# Mutating a nanobody against a ParB/Sulfiredoxin domain-containing protein

## The starting design

The starting design was a 124-residue nanobody, set against a mostly helical surface of a ParB/Sulfiredoxin domain-containing protein from Actinomycetota. All structures and binding effects described here were computed, not measured.

Target sequence: MKVRWAKDPQPHDYPAAASYLALLGSGVDAERLVGVLARAPIVFHPAKDLLRASRLGLLPATDPYVAKDLKRIRKGKELSPVLLLRGNLLGVSLQILDGYHRVCASYHLSDDTPVSAQIVSLDDDPAPEPHS

Starting nanobody: EVQLLESGGGEVQPGGSLRLSCAASGFTLSSSWTSWYRQAPGKQREWVSTIGPSGVTIYAESVKGRFTISRDNAKNTLYLQMSSLRAEDTAVYYCAKHEVTTGRYGRSHGSDYWGQGTLVTVKP

Structure prediction before any mutation:
């Protein structure tokens, strides 16, 4: 059984990611980072690597939201790419800004299941939009 | 009470321009994430563009470079400037206010509030 990934996140995933980013530190420009994230290319990482890098536990298949994602996978429906903030080697782990349950559901199929993601680093600094 | 009222729709020739407005009440645009969506006959509602509280803008690929989302904070009004219009842009256009928080573990929520919509018709 293989996960089908949508080309883009759901539009409301970006405001959700911004809300989470705003909690991570007073100096974090969450809205700017979401702008960068929305323009980032899709990449794939194994589910096991995302959980290990984020230091998050595997939620059981019976978790209500993991079960919903597993049901979507069984029905051949698409999952949205997950949204990530890259960690650093000074002790800040990878942050799953949106999609933790989708990572867990993917892991339950196989720990090597490729997970579709967009990722941003704090030091990414794209040129301003010409008219935004 | 949160309310959204779209206006500015109408008929336009291909290649033409049109500016949609969304008058917001019951909340402040400058503290919210708001979006434009559209729905063509017989199709699912499609996201068009989003603007964040500080003015960061995001666009669907199908409209990038042709549409511009903006707002006037003094009038609490959201805008969509559409240019280089095509027949496939014919749709009812809606503005939406998104729920700010996602609840635990990054769970996403859909939009909480919608306007009634305004019709844009691009003539053949």
């Amino acid at each position: 059984m293989k996960v089908r990934w949508a080309k883009d996140p759901q539009p409301h995933d970006y405001p959700a990611a911004a809300s989470y980013l705003a909690l991570l530190g007073s100096g974090v420009d969450a809205e700017r980072l979401v702008g960068v994230l929305a323009r980032a290319p899709i990449v794939f990482h194994p589910a096991k690597d995302l959980l290990r890098a984020s230091r998050l536990g595997l939620l059981p298949a019976t978790d209500p939201y993991v079960a919903k994602d597993l049901k979507r996978i069984r029905k051949g429906k698409e999952l949205s790419p997950v949204l990530l903030l890259r960690g650093n080697l000074l002790g800040v782990s990878l942050q799953i800004l949106d999609g933790y349950h989708r990572v867990c559901a993917s892991y339950h199929l196989s720990d090597d299941t490729p997970v579709s993601a967009q990722i941003v680093s704090l030091d990414d600094d794209p040129a301003p939009e010409p008219h935004s | 009470e949160v309310q959204l009222l779209e206006s500015g729709g109408g008929e336009v020739q291909p290649g033409g321009s049109l500016r949609l407005s969304c008058a917001a009440s019951g909340f402040t645009l400058s503290s919210s994430w708001t979006s434009w969506y559209r729905q063509a006959p017989g199709k699912q509602r499609e996201w068009v563009s989003t603007i964040g509280p500080s003015g960061v803008t995001i666009y669907a690929e199908s409209v990038k470079g042709r549409f511009t989302i903006s707002r006037d904070n003094a009038k609490n009004t959201l805008y969509l400037q559409m240019s280089s219009l095509r027949a496939e842009d014919t749709a009812v256009y809606y503005c939406a206010k998104h729920e700010v928080t996602t609840g635990r573990y990054g769970r996403s929520h859909g939009s909480d509030y919608w306007g009634q919509g305004t019709l844009v018709t691009v003539k053949p």

Numbering runs sequentially along each chain, not by an antibody scheme. Residues belong to the binder unless marked as the target's.

Framework residues Tyr37 and Trp47 rested on target Pro11, and CDR1's Trp33 covered target Pro15, Ala18 and Glu31. In CDR2, residues 54 to 56 hydrogen-bonded to that glutamate, while Ile58 met target Tyr14 and Ala38. CDR3 reached from target His12 to target Tyr65, Tyr100 and His101.

Each mutant was compared with the reference, the best design up to that point.

## p.Tyr105Thr and p.Ser108Arg

In CDR3, Tyr105 lay against target Tyr100 and His101. Ser108 touched target His12 and hydrogen-bonded to target Asp13 and Asp98. With both mutations in place, predicted binding was about the same, and the reference stayed. Neither new residue held a steady contact, suggesting that the old interactions were dispensable here.

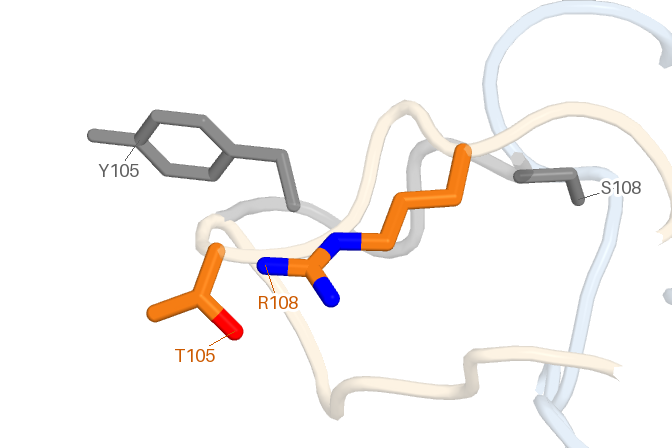
p.Ser108Arg and p.Tyr105Thr, with old side chains gray and new ones orange; target residues, blue in other close-ups, are too distant to appear. In every panel, a dashed line is a polar contact in that particular model; the text goes by what most predictions agree on, which may be fewer bonds.

## p.His98Leu and p.Arg104Pro

CDR3's His98 grazed target His12 and Pro15, and Arg104 had no stable partner. The model indicated that these mutations favored complex formation, and both were kept. Leu98 settled on target His12, Pro104 met target Tyr65, and Arg107 gained a salt bridge to target Asp69. Nonpolar contact with the two rings may have helped.

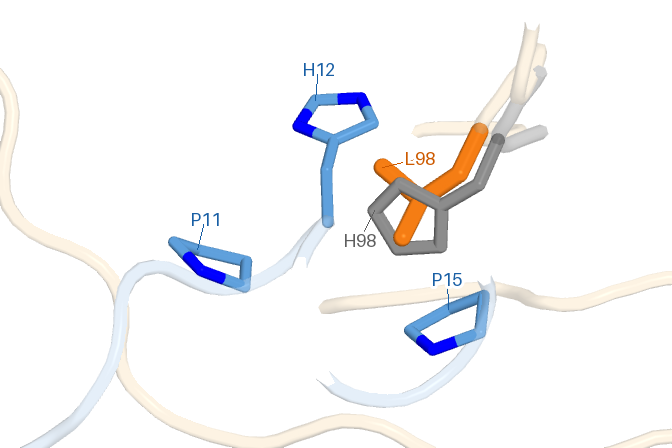
p.His98Leu beside target Pro11, His12 and Pro15.

## p.Ile58Pro and p.Leu98Tyr

Ile58 contacted target Tyr14 and Ala38, and Leu98 contacted target His12. According to the model, the pair greatly diminished binding, and it was dropped. No reliable pose emerged. Proline may have distorted the backbone, or tyrosine crowded the interface.

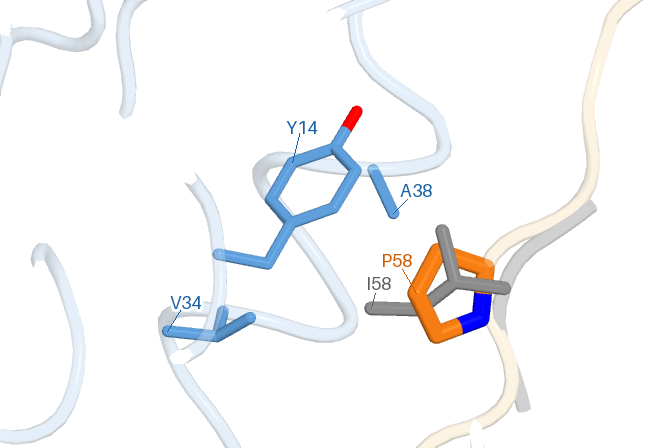
p.Ile58Pro beside target Tyr14, Val34 and Ala38.

## p.Pro53Ala and p.Ile58Trp

In CDR2, Pro53 brushed target Glu31, while Ile58 sat against target Tyr14 and Ala38. On this prediction, the mutations made binding much weaker, so the reference stood. The binder could not be placed with confidence, possibly because tryptophan was too large for the site.

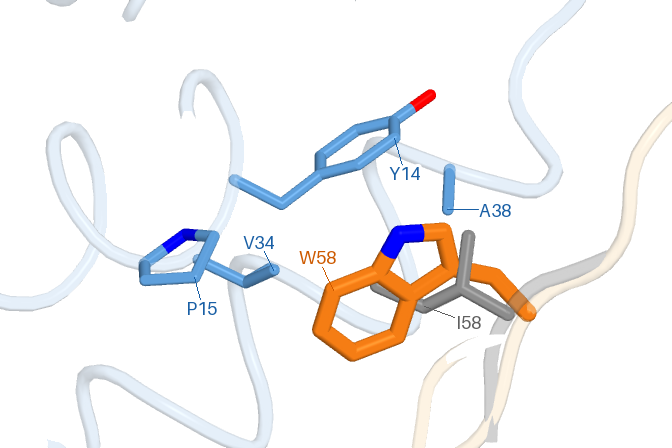
p.Ile58Trp overlaid on the earlier pose, with target Tyr14, Val34 and Ala38.

## p.Ser54Lys and p.Arg107Tyr

Ser54 hydrogen-bonded to target Glu31 through both backbone and side chain. Arg107 touched target Tyr65 and His101 and paired with target Asp69. Predicted affinity went up, and this mutant became the reference.

Lys54 kept the backbone bond, perhaps adding charge attraction, while Tyr107 retained only target Tyr65. Ser108 gained a hydrogen bond to target Asp98, but target His12 lost its Leu98 contact and its hydrogen bond with Asp112. These exchanges did not clearly explain the gain.

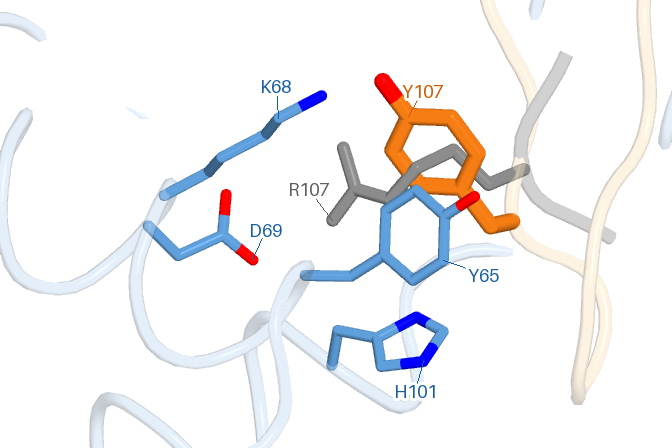
p.Arg107Tyr among target Tyr65, Lys68, Asp69 and His101.

## p.Trp33Leu and p.Gly106Val

Trp33 rested on target Pro15 and Glu31, and CDR3's Gly106 skimmed target Asp98. The mutations left the binder gripping far less tightly in the model, and were discarded. No dependable pose was found. Losing the broad indole surface or the flexible glycine could have been responsible.

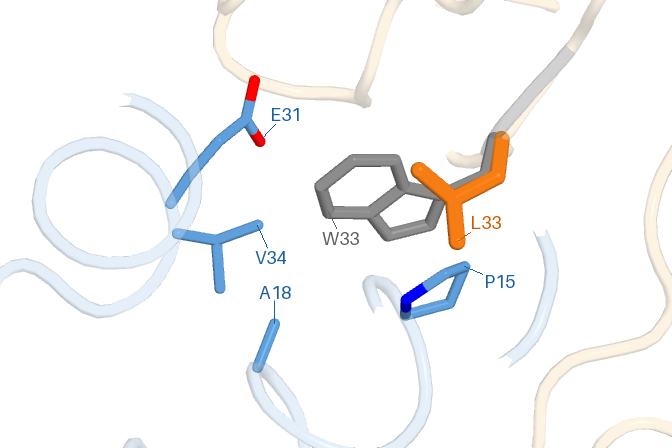
p.Trp33Leu overlaid on the earlier pose, with target Pro15, Ala18 and Glu31.

## p.Gly52Ser, p.Ile58Val and p.Gly110Ala

Gly52 and Gly110 just reached target Glu31 and His12, respectively, while Ile58 met target Tyr14 and Ala38. With all three mutations in place, computed binding was weaker, and none was kept.

Val58 preserved its contacts, and Ala110 leaned on target His12. Ser52 hydrogen-bonded to target Glu31, but Gly55 and Val56 lost their backbone bonds to it. The new hydroxyl may have disrupted a better arrangement.

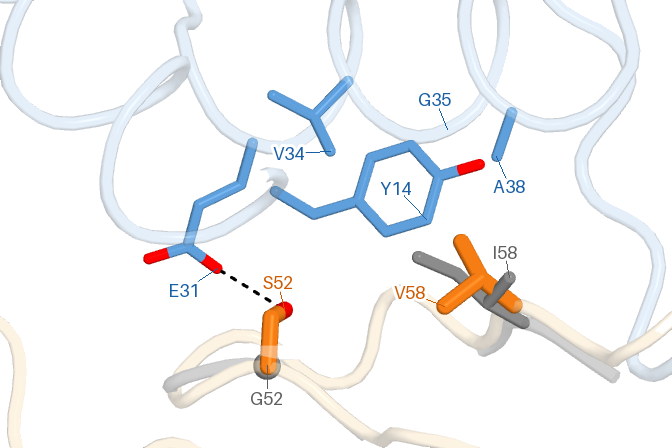
p.Ile58Val and p.Gly52Ser with target Tyr14, Glu31 and Ala38.

## p.Ile58Leu, p.Gly103Ile and p.His109Pro

Ile58 still touched target Tyr14 and Ala38. In CDR3, Gly103 lacked a steady partner and His109 grazed target His12. The three mutations were predicted to favor complex formation and were carried forward.

Leu58 stayed on target Tyr14, Ile103 reached target Tyr65 and His101, and Pro109 and Leu98 met target His12. The Pro104 backbone hydrogen-bonded to target His101. Added nonpolar contact plausibly outweighed the departure of Pro104 and Tyr107 from target Tyr65.

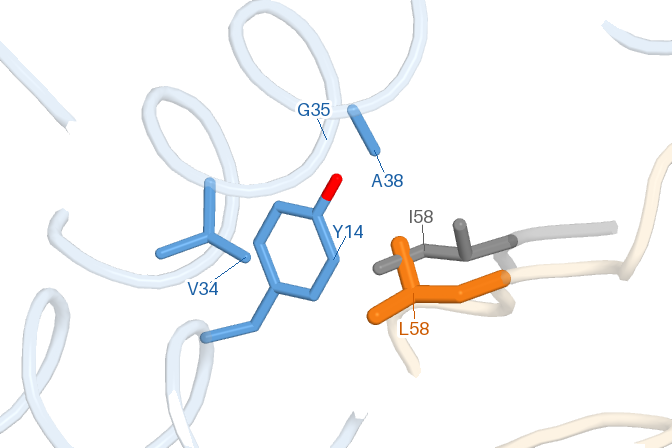
p.Ile58Leu beside target Tyr14, Val34 and Ala38.

## p.Gly52Met, p.Pro53Asp and p.Asp112Thr

Gly52 and Pro53 lightly contacted target Glu31, and CDR3's Asp112 again hydrogen-bonded to target His12. By the model's account, the mutations sharply diminished binding, leaving the reference unchanged. There was no trustworthy pose. Bulk or negative charge beside the glutamate was a possible cause, as was losing Asp112.

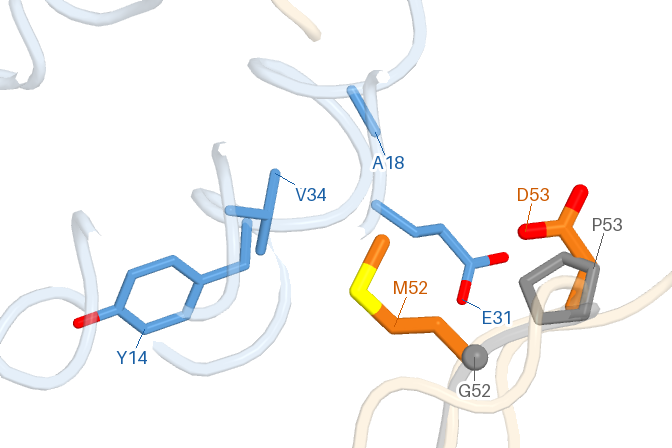
p.Gly52Met and p.Pro53Asp overlaid on the earlier pose, with target Ala18, Glu31 and Val34.

## p.Tyr107Met and p.Pro109Thr

Tyr107 now lay on target Ala16 and Ser19, and Pro109 on target His12. On this prediction, the pair made binding weaker, and it was set aside. Met107 added target Tyr20, and Thr109 hydrogen-bonded to the backbone of target His12. However, that histidine lost its Leu98 contact and Asp112 bond, which may have cost more.

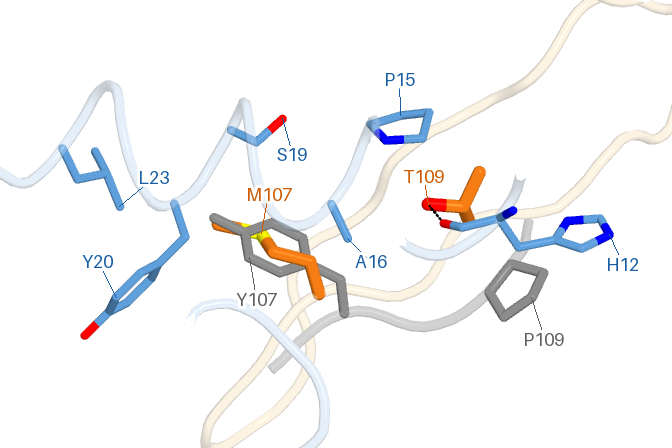
p.Tyr107Met and p.Pro109Thr with target His12, Ala16, Ser19 and Tyr20.

## p.Lys54Val and p.Ser111Asp

Lys54 lay against target Glu31 and bonded to it through the backbone, whereas CDR3's Ser111 had no lasting contact. Predicted affinity rose, giving a new reference. Val54 kept both interactions and added target Val28, while Asp111 remained unengaged. The hydrophobic valine pairing was a plausible cause, though it was not tested alone.

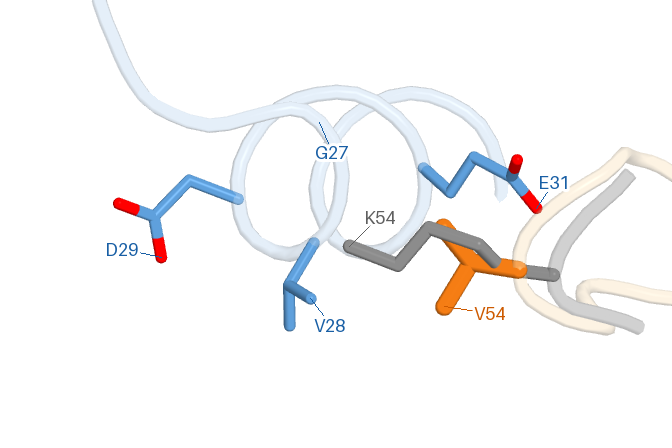
p.Lys54Val beside target Val28 and Glu31.

## p.Tyr105Pro, p.Pro109Ala and p.Asp112Asn

Tyr105 touched target Leu59 and Tyr100, while Pro109 and Asp112 held target His12. The mutant was expected to bind far less tightly and was not kept. The pose shifted, Pro105 and Asn112 had no steady partners, and Ala109 only brushed the histidine. Ile103 and Pro104 also let go of target His101, suggesting a broad loosening of CDR3.

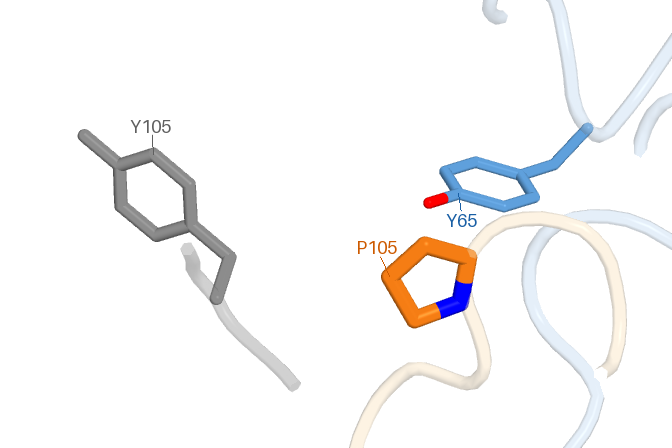
p.Tyr105Pro with target Tyr65, the old binder overlaid on the new pose.

## p.Val100Ile and p.Ser108Glu

CDR3's Val100 contacted target His12 and Ala16, and Ser108 by now had no stable partner. With these mutations in place, modelled binding was about the same, and the reference stayed. Ile100 touched target His12 and Pro15, and Glu108 formed a salt bridge with target Lys68. That bridge may have merely repaid the cost of removing water from its charges.

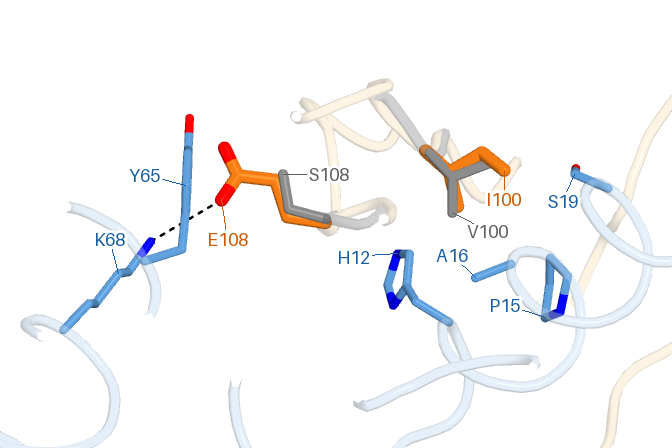
p.Val100Ile and p.Ser108Glu with target His12, Pro15, Ala16 and Lys68.

## p.Gly106Thr and p.Asp112Tyr

Gly106 skimmed target His101, and Asp112 both touched and hydrogen-bonded to target His12. In the calculation, the pair strongly disfavored complex formation, and it was dropped. Thr106 made only glancing contacts, and Tyr112 still bonded to target His12. Lost flexibility or lost charge may have mattered.

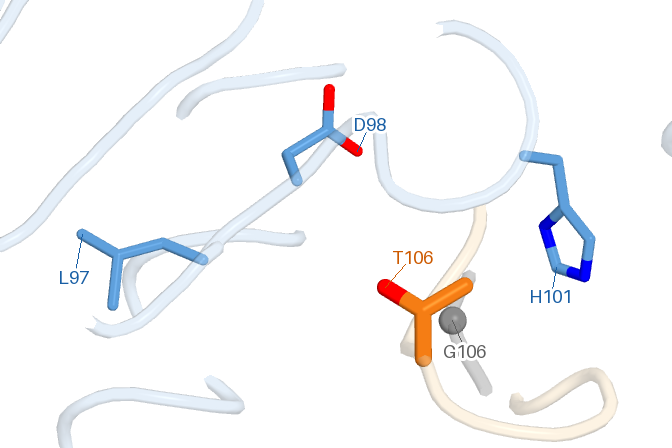
p.Gly106Thr near target Leu97, Asp98 and His101.

## p.Pro53Asn and p.Asp112Tyr

Pro53 grazed target Glu31, and Asp112 held target His12. Predicted affinity fell steeply, so the reference stood. Asn53 gained a backbone hydrogen bond to the glutamate and Tyr112 kept the histidine contacts, but Leu98 left target His12 and Tyr107 left target Tyr20. Two large losses involving Tyr112 cast suspicion on it without isolating it.

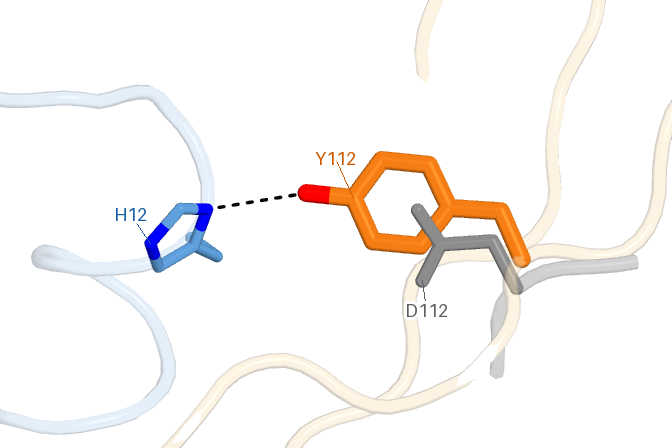
p.Asp112Tyr beside target His12.

## p.Gly52Leu, p.Val56Thr and p.Ile103Leu

Gly52 bordered target Glu31, Val56 touched it and bonded to it through the backbone, and Ile103 spanned target Tyr65 and His101. The mutant was modelled as binding much less tightly and was discarded. No convincing pose remained. Crowding at position 52 would fit the earlier serine and methionine mutants, although each carried other changes.

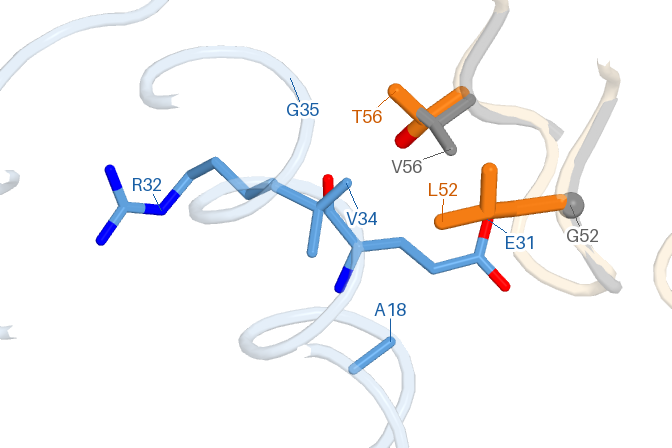
p.Val56Thr and p.Gly52Leu overlaid on the earlier pose, with target Ala18, Glu31 and Val34.

## p.Glu99Asp and p.Tyr105Asn

CDR3's Glu99 just reached target His12, and Tyr105 rested on target Leu59 and Tyr100. With both mutations in place, predicted binding was far weaker, and neither was kept.

Both new residues made only faint contacts. Ile103 lost target His101, and Tyr107 traded target Ser19 and Tyr20 for target His12. Since Thr105 had been tolerated earlier, either the remodelled loop had come to depend on Tyr105, or one of the new residues may itself have been disruptive.

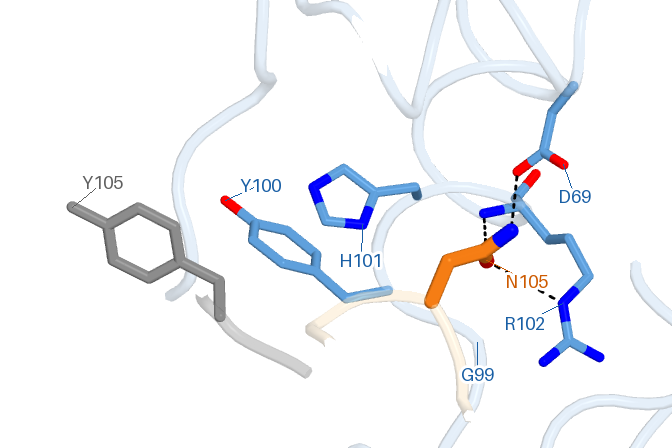
p.Tyr105Asn with target Tyr100 and His101, the old binder overlaid on the new pose.

## The final design and what the target wants

The best design carried p.Ser54Val, p.Ile58Leu, p.His98Leu, p.Gly103Ile, p.Arg104Pro, p.Arg107Tyr, p.His109Pro and p.Ser111Asp. Its predicted binding was far better than that of the start, and its interface was modelled with confidence.

Final nanobody: EVQLLESGGGEVQPGGSLRLSCAASGFTLSSSWTSWYRQAPGKQREWVSTIGPVGVTLYAESVKGRFTISRDNAKNTLYLQMSSLRAEDTAVYYCAKLEVTTIPYGYSPGDDYWGQGTLVTVKP

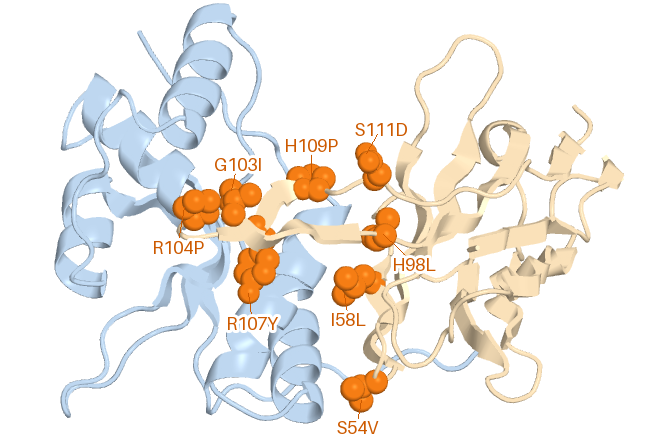
The final complex, with the target pale blue, the binder pale orange and side chains that differ from the start as orange spheres.

Because mutations came in groups, individual preferences remained inferences. The predictions favored aromatic residues at 33, 37 and 47 over target Pro15 and Pro11, and backbone hydrogen bonds from residues 54 to 56 to target Glu31. Moderate aliphatic side chains suited the neighboring surface, with Val54 on target Val28 and Leu58 on target Tyr14 and Val34.

In CDR3, they favored surrounding target His12 with nonpolar Leu98, Val100 and Pro109 and a hydrogen-bonding Asp112. Ile103 and the Pro104 backbone engaged target His101, while aromatic Tyr105 covered target Leu59 and Tyr100, and Tyr107 covered target Ala16, Ser19 and Tyr20.

The predictions disfavored mutants that replaced Gly52, Gly106, Trp33, Pro53 or Asp112, or put proline or tryptophan at 58. Overall, they rewarded close nonpolar fit more consistently than an extra hydrogen bond or salt bridge.